# Mutating a nanobody against the TIAM2 PDZ domain

The target is the PDZ domain of human Rho guanine nucleotide exchange factor TIAM2: DVQLTKTGSVCDFGFAVTAQVDERQHLSRIFISDVLPDGLAYGEGLRKGNEIMTLNGEAVSDLDLKQMEALFSEKSVGLTLIARPPD

The starting binder is a nanobody, numbered sequentially rather than by an antibody scheme: QVQLQQSGGGLVQAGGSLRLSCAASGRTSGLYYMGWFRQAPGKEREFVGGIFLLSGSTTYADSVRGRFTISRDDAKATVYLQMNSLKPEDTAVYYCATNNGFFVTEDENYLDIWGQGTQVTVSS

Modelled complex:
């Protein structure tokens, strides 16, 4: 588990993601696309290529893009995620 | 909202060099990627290269690898495309592009913020 407890936008955590969408343009998988060296996410062990499996206890496959954007835009909430290394 | 203002470009002889600039203005704190694309008359727009703005990692199309270099000046919110060893086939309108959001992608179909374009013409 990775818990990012700082209030603010996702850019304050120091990582960015890319998404794979299925044939119906629904979100299927999310990967870490970039990580700020020595930032919060880096310090918690996140690296480019990690796949995000859950966000705040919910599987990525159960969320749509709008829900994901809302989670990442929320200012005053910590972010808990489970990520695994690149394949 | 972010706006991209391009500069540089022009006419140069084969073997020469040019540096293109892409300056971001407005709310730039949410920019995580900048891509460069080009389009020659009668051809489809093609990817040239890009930079991931958190790490500074760069990628390049095979046709320009070793000749083009992407760099940045974070204080000026500007990304540069240094083009060396230019060839007539590099003649095109060059564009920079990004999206202002959390989901970073190199896919031009999901880049929604584009610079105005700049012409590069390489004479033989």
């Amino acid at each position: 588990d990775v818990q990012l407890t700082k209030t603010g936008s996702v850019c304050d955590f120091g990582f960015a993601v890319t998404a794979q969408v299925d044939e119906r343009q629904h979100l299927s998988r999310i990967f870490i696309s970039d990580v700020l060296p020595d930032g919060l996410a880096y310090g918690e062990g996140l690296r480019k290529g990690n796949e995000i499996m859950t966000l705040n206890g919910e599987a990525v496959s159960d969320l749509d893009l709008k829900q994901m954007e809302a989670l990442f835009s929320e200012k005053s909430v910590g972010l808990t995620l489970i990520a695994r290394p690149p394949d | 909202q972010v706006q991209l203002q391009q500069s540089g470009g022009g006419l140069v002889q084969a073997g020469g060099s040019l540096r293109l600039s892409c300056a971001a203005s407005g709310r730039t704190s949410g920019l995580y990627y900048m891509g460069w694309f080009r389009q020659a008359p009668g051809k489809e727009r093609e990817f040239v290269g890009g930079i991931f703005l958190l790490s500074g990692s760069t990628t390049y199309a095979d046709s320009v690898r070793g000749r083009f270099t992407i760099s940045r000046d974070d204080a000026k919110a500007t990304v540069y495309l240094q083009m060396n060893s230019l060839k007539p086939e590099d003649t095109a309108v060059y564009y920079c592009a990004t999206n202002n959001g959390f989901f970073v992608t190199e896919d031009e179909n999901y880049l929604d913020i584009w610079g105005q374009g700049t012409q590069v013409t390489v004479s033989s």

All structures and binding outcomes here are computed predictions, not measurements.

1. The binder's Y32 touches target C11 and A16, while its L54 rests against target F15, D34, V35 and L36. Would Y to M at position 32 and L to Y at position 54 tighten or loosen the grip? Loosen it, the prediction says, so the starting design remains the reference, the best design so far. The variant has no reliable pose to show which mutation is responsible.

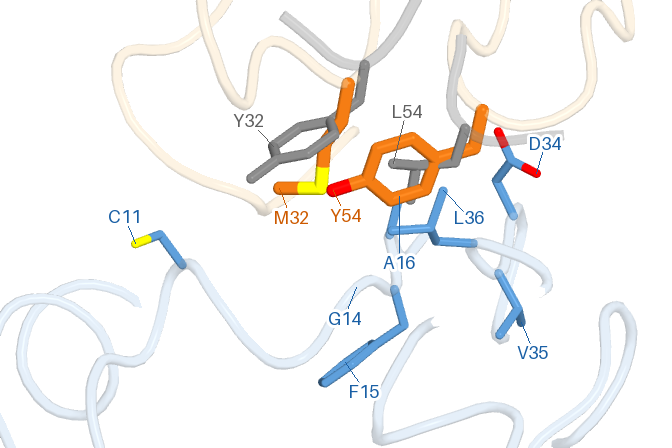
Y to M at position 32 and L to Y at position 54, with old side chains gray, new ones orange and target residues, including C11, F15 and L36, blue. Throughout, dashed lines are the polar contacts of just the one model drawn; the text goes by what most predictions agree on, which may be fewer bonds.

2. The binder's F52 lies against target D34, which its L54 also touches. If we introduce F to S at position 52 and L to F at position 54, should we expect an improvement? No, expect a decline. No dependable pose emerges, though lost packing at 52 or crowding at 54 could be the cause.

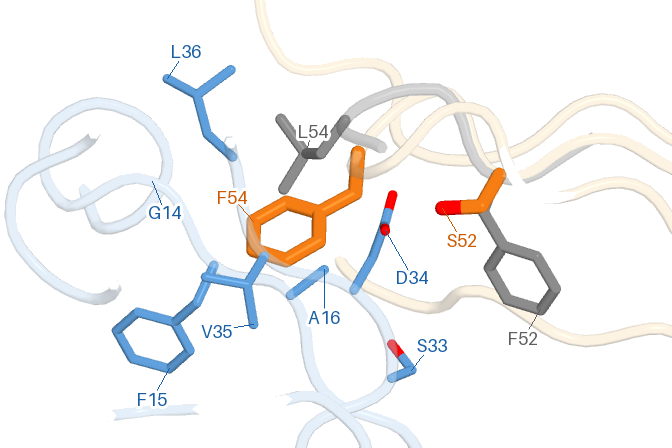
F to S at position 52 and L to F at position 54, laid onto the earlier design's pose near target F15, D34 and L36.

3. The binder's G30 has no steady contact, its F102 touches target F15, V17 and F72, and its F103 touches target V17, A19, L65 and M68. Do G to R at position 30, F to P at position 102 and F to I at position 103 give better affinity? Yes, better predicted affinity, and this becomes the reference. R30 forms a salt bridge with target D12. P102 keeps target F72 and gains a backbone hydrogen bond with V17, while I103 meets target V17, M68 and E69. Although the binder's Y32 loses target C11, the charge pair and a slimmer CDR3 loop may more than compensate.

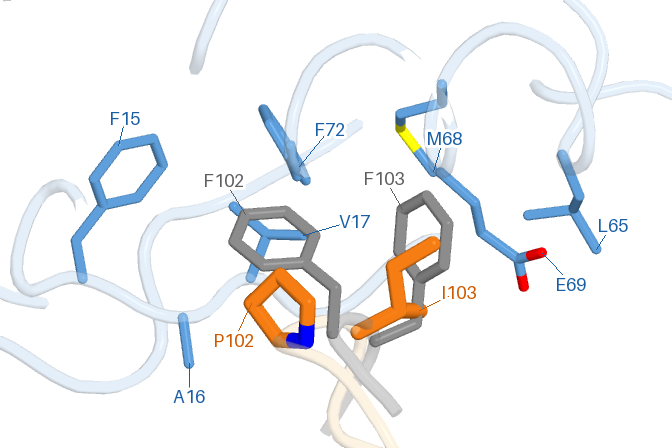
F to P at position 102 and F to I at position 103, with target V17, M68, E69 and F72.

4. The binder's R30 now pairs with target D12, and its L54 still sits against target F15 and D34 through L36. Is R to I at position 30 with L to G at position 54 a downgrade? Yes, a large predicted downgrade. The variant cannot be placed reliably, but it plausibly suffers from removing both a charge pair and a hydrophobic anchor.

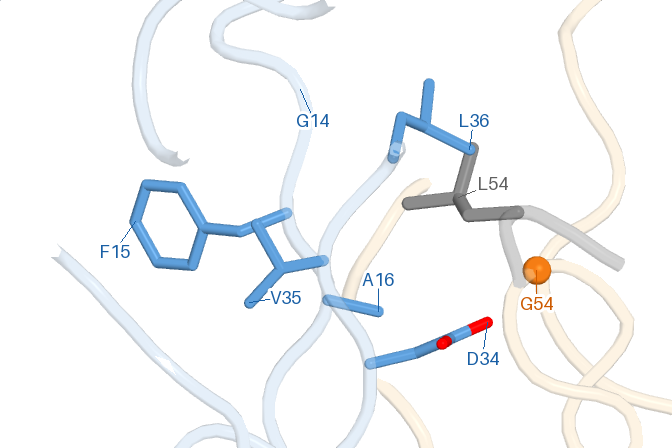
L to G at position 54, beside target F15, D34, V35 and L36.

5. The binder's V104 touches target A16 and bonds through its backbone to V17 and T18, while its T105 has no steady partner. Do V to I at position 104 and T to L at position 105 improve, impair or maintain binding? They are predicted to improve it, and both carry forward. I104 pairs backbone to backbone with target V17 and A19, and L105 reaches target L65. The binder's E106 also gains a hydrogen bond to target Q20, and its Y32 and I103 pick up target D12 and F72, respectively. CDR3 seems to lie more fully along the target's strand.

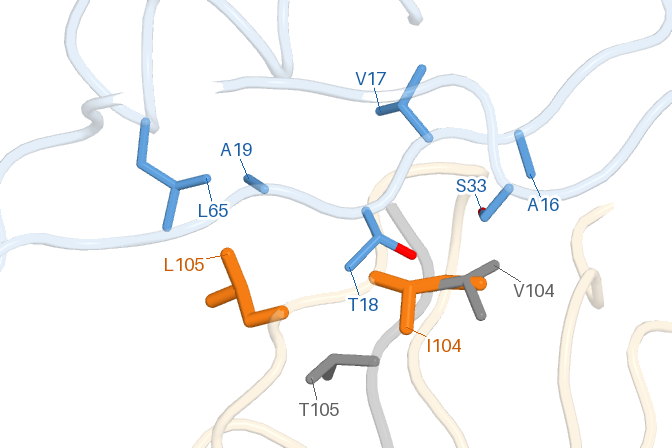
V to I at position 104 and T to L at position 105, with target V17, T18, A19 and L65.

6. The binder's Y32 hydrogen bonds to target D12 and touches A16, and its L105 leans on target L65. Would Y to R at position 32 and L to Y at position 105 tighten or loosen the grip? Likely neither, by prediction, so the reference stays. R32 keeps only target A16, Y105 just grazes target L65, and the hydrogen bond to target Q20 disappears. The contacts do not explain why these losses cost so little.

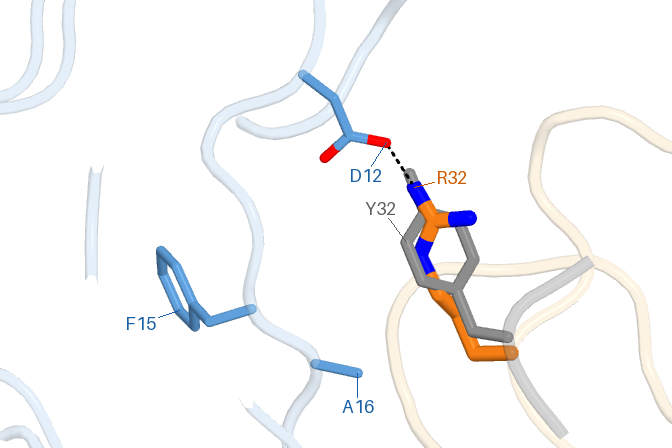
Y to R at position 32, near target D12, F15 and A16.

7. The binder's F52 and L54 both touch target D34, with L54 also covering the hydrophobic patch beside it. Should we expect F to Y at position 52 and L to V at position 54 to improve the binder? No, expect a steep decline. There is no trustworthy pose. Valine may be too short for the patch, though the added hydroxyl at 52 could also matter.

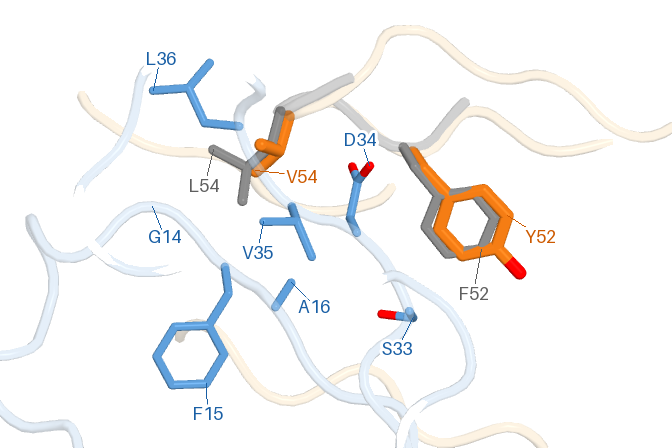
F to Y at position 52 and L to V at position 54, with target F15, S33, D34 and L36.

8. The binder's I104 pairs with the backbone of target V17 and A19, and its E106 touches target T18 and hydrogen bonds to Q20. Do I to Y at position 104 and E to S at position 106 give better affinity? No, predicted affinity is about equal, and neither is kept. Y104 preserves the pairing, and S106 bonds to the backbone of target A19. These positions appear to work largely through their main chain.

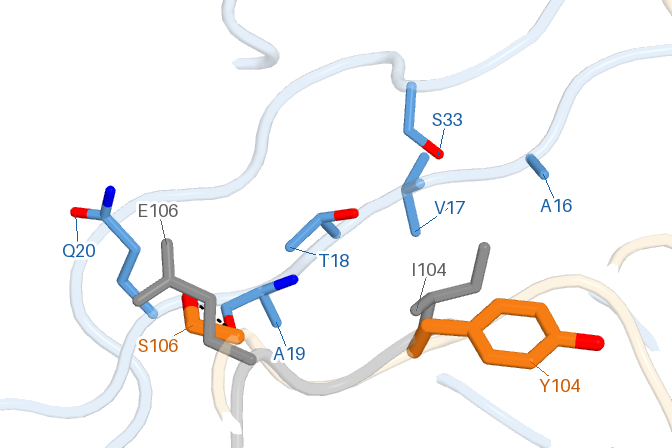
I to Y at position 104 and E to S at position 106, along target V17 through Q20.

9. The binder's P102 touches target A16 and F72 and, like its I104, bonds to the backbone of target V17. Should P to L at position 102 with I to Y at position 104 count as a downgrade? Yes, a predicted downgrade. L102 reaches target V10 and C11, but Y104 loses the bond to target A19 and the binder's Y32 leaves target D12. Since Y104 is tolerated in step 8, suspicion falls on losing proline, whose ring may hold the loop in shape.

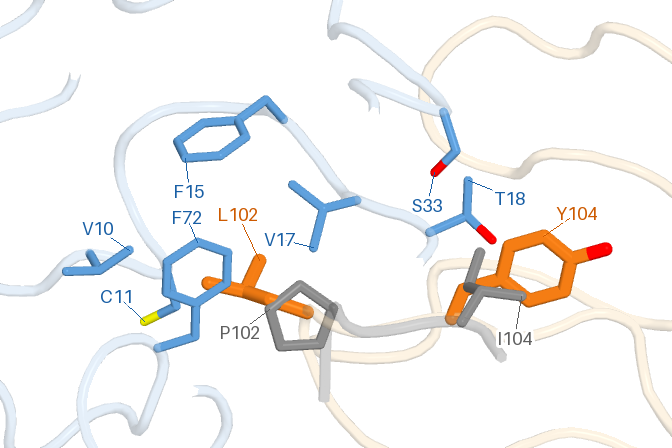
P to L at position 102 and I to Y at position 104, with target V10, C11, V17 and F72.

10. In the current reference, the binder's R30 forms its salt bridge with target E74, and its L54 occupies the target's F15 patch. Do R to L at position 30 and L to I at position 54 improve, impair or maintain binding? They are predicted to impair it severely. I54 still reaches the patch but misses target V35, and L30 has no steady partner. The binder's Y32 and L53 also lose their hydrogen bonds to target D12 and D34, so lost polar contacts may compound a poorer fit.

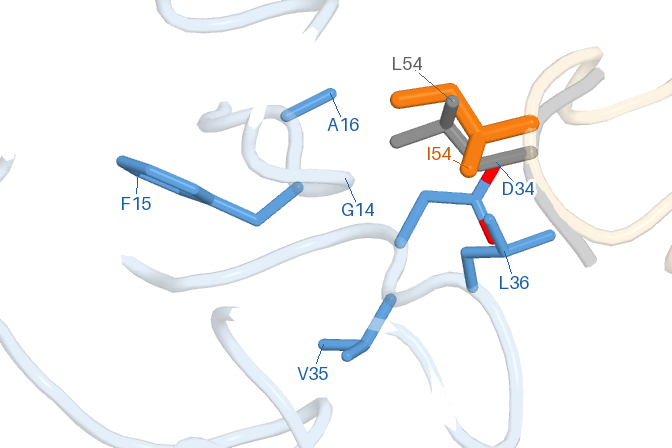
L to I at position 54, among target G14, F15, D34, V35 and L36.

11. The binder's S55 hydrogen bonds to target D34 through both backbone and side chain, and its I104 pairs with target V17 and A19. Would S to K at position 55 and I to L at position 104 tighten or loosen the grip? Loosen it greatly, in the prediction. No reliable pose is available, but a long lysine probably cannot reproduce serine's close bond to the aspartate, despite its favorable charge.

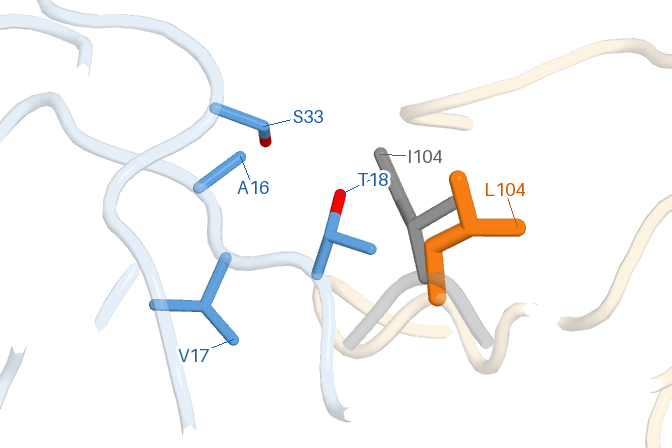
I to L at position 104, near target A16, V17, T18 and S33.

12. The binder's R30 pairs with target E74, while its F52 ring and L53 backbone engage target D34. If we introduce R to K at position 30, F to H at position 52 and L to G at position 53, should the binder improve? No, expect a decline. H52 touches target S33 and D34, but K30 makes no lasting contact, G53 only brushes D34, and the binder's Y32 loses target D12. Positive charge alone seems insufficient at 30, and glycine may slacken CDR2.

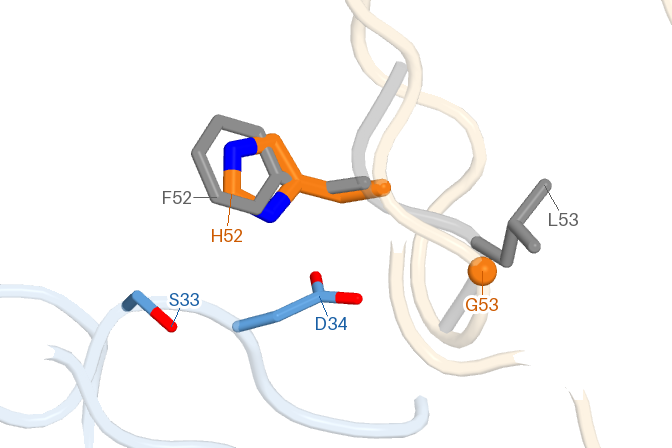
F to H at position 52 and L to G at position 53, beside target S33 and D34.

13. The binder's Y32 engages target D12 and A16, and its L54 nestles against target F15 and D34 through L36. Do Y to I at position 32 and L to M at position 54 give better affinity than the reference has? No, far poorer predicted affinity. Without a dependable pose the cause is uncertain, but isoleucine lacks tyrosine's hydroxyl, and flexible methionine may fit less snugly than leucine.

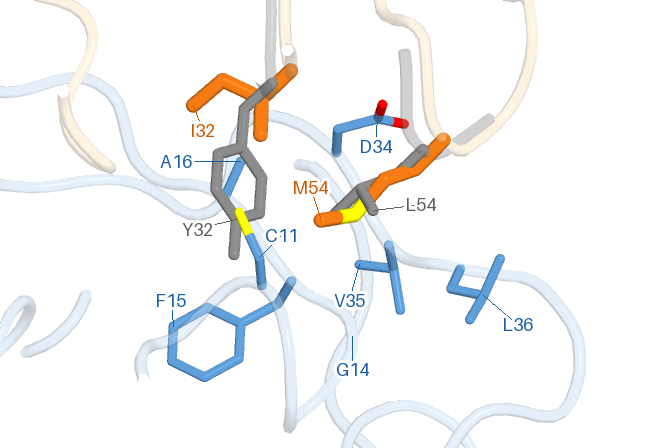
Y to I at position 32 and L to M at position 54, with target C11, F15, A16 and L36.

14. The binder's L54 and S55 together hold target D34. Is L to K at position 54 with S to N at position 55 a downgrade? Yes, a large one by prediction, with no convincing pose. Placing a charge against target F15, V35 and L36 is probably costly, and asparagine may disturb the bonds to D34.

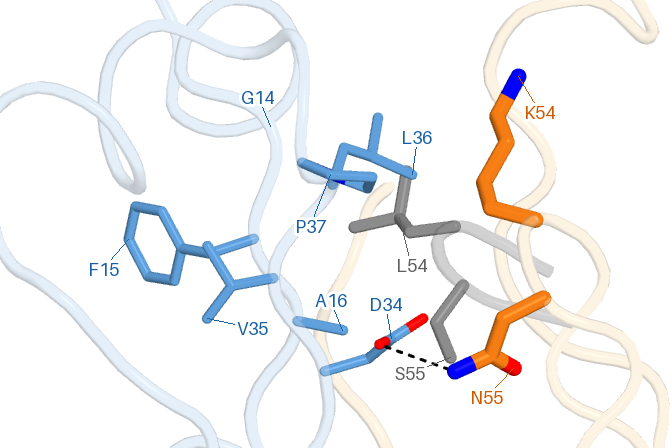
L to K at position 54 and S to N at position 55, near target F15, D34, L36 and P37.

15. The binder's F52 touches only target D34, and its D107 has no steady contact. Do F to W at position 52 and D to N at position 107 improve, impair or maintain binding? They are expected to improve it, and both enter the reference. W52 spreads across target A16, S33 and D34, while N107 still has no partner. The broader ring is the likelier contributor, although removing a negative charge could also help.

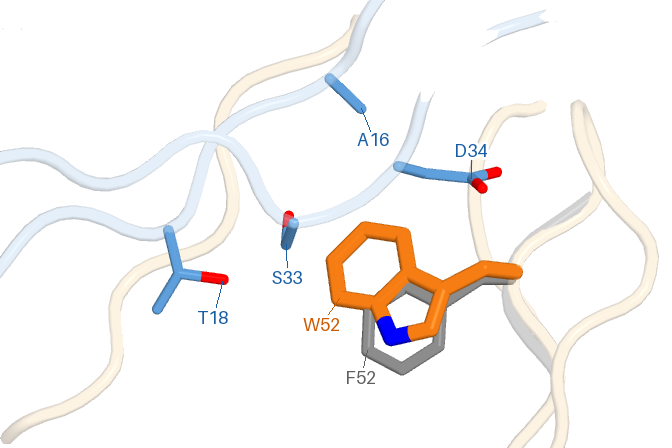
F to W at position 52, with target A16, T18, S33 and D34.

16. The binder's L54 covers target G14, F15 and D34 through L36. Its I103 touches target V17, M68, E69 and F72, and its I104 pairs with the target's strand. Would L to I at position 54, I to M at position 103 and I to K at position 104 tighten or loosen the grip? Loosen it, as modelled. K104 keeps the pairing, but I54 loses target G14, and M103 trades target E69 and F72 for A19. Poorer packing at either site could explain the decline.

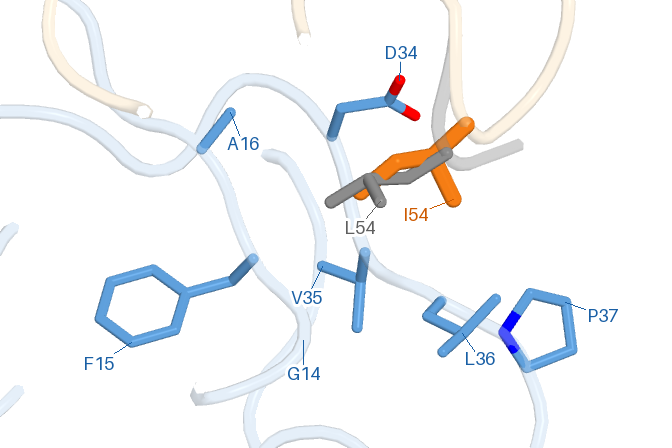
L to I at position 54, against target G14, F15, V35 and L36.

17. The binder's W52 spans target A16, S33 and D34, and its P102 touches target A16 and F72. Should we expect improvement from W to F at position 52 and P to F at position 102, both starting residues? No, expect a sharp decline. F52 keeps only target D34, F102 exchanges target A16 for V10, and the binder's E106 loses its bond to target Q20. This suggests that tryptophan, proline or both contribute to the earlier gains.

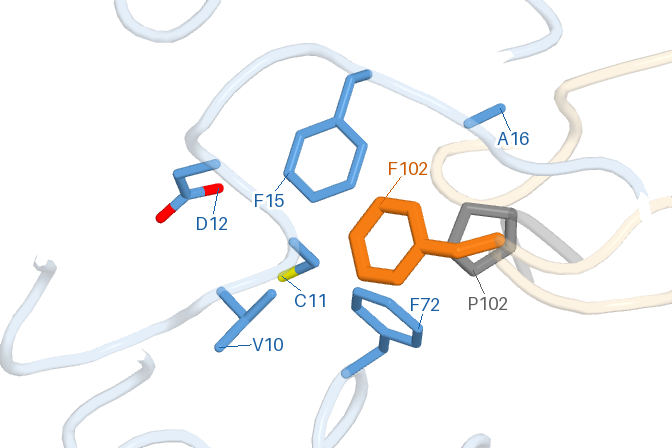
P to F at position 102, near target V10, A16 and F72.

18. The binder's L105 touches only target L65, while its E106 contacts target T18, A19 and Q20. Do L to Y at position 105 and E to A at position 106 give better affinity? Yes, better predicted affinity, and both are kept. Y105 lies against target A19, V21, L65 and M68 and hydrogen bonds to E69. A106 retains the backbone bond with target A19, and the binder's Y110 gains target L65. The same tyrosine hardly engages in step 6, so its fit seems to depend on context, perhaps on the smaller neighbor at 106.

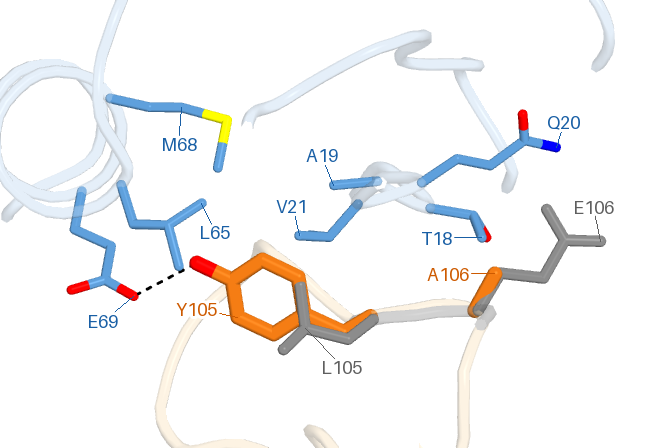
L to Y at position 105 and E to A at position 106, with target A19, V21, L65, M68 and E69.

The best design overall combines the mutations of steps 3, 5, 15 and 18, and is predicted to bind far better than the start, with a confidently modelled interface: QVQLQQSGGGLVQAGGSLRLSCAASGRTSRLYYMGWFRQAPGKEREFVGGIWLLSGSTTYADSVRGRFTISRDDAKATVYLQMNSLKPEDTAVYYCATNNGPIIYANENYLDIWGQGTQVTVSS

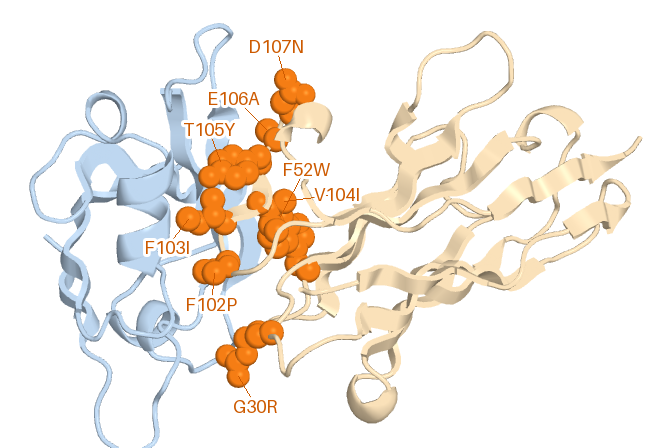
The final complex, with the target pale blue, the binder pale orange and side chains that differ from the start as orange spheres.

Against this target, the predictions favor a CDR3 whose backbone, at positions 102, 104 and 106, pairs with the target's strand at V17 and A19. They favor proline at 102 over leucine or phenylalanine, and isoleucine at 103 against the target's helix. Tyrosine at 105, alongside alanine at 106, offers a ring for target L65 and M68 and a hydroxyl for E69. Position 104 keeps its pairing with several side chains, though none of those variants beats the one with isoleucine.

In CDR2, the predictions favor a broad tryptophan at 52, leucine at 54 on the target's hydrophobic patch, and a small serine at 55 to bond with target D34. In CDR1, they favor arginine at 30 and tyrosine at 32 near the target's acidic D12.

The main thing to avoid is replacing the binder's L54. Every variant that does so is predicted to bind more weakly, even with isoleucine, although each also carries another mutation. Variants that give up the binder's R30, S55 or P102 fare poorly too, with the same caveat.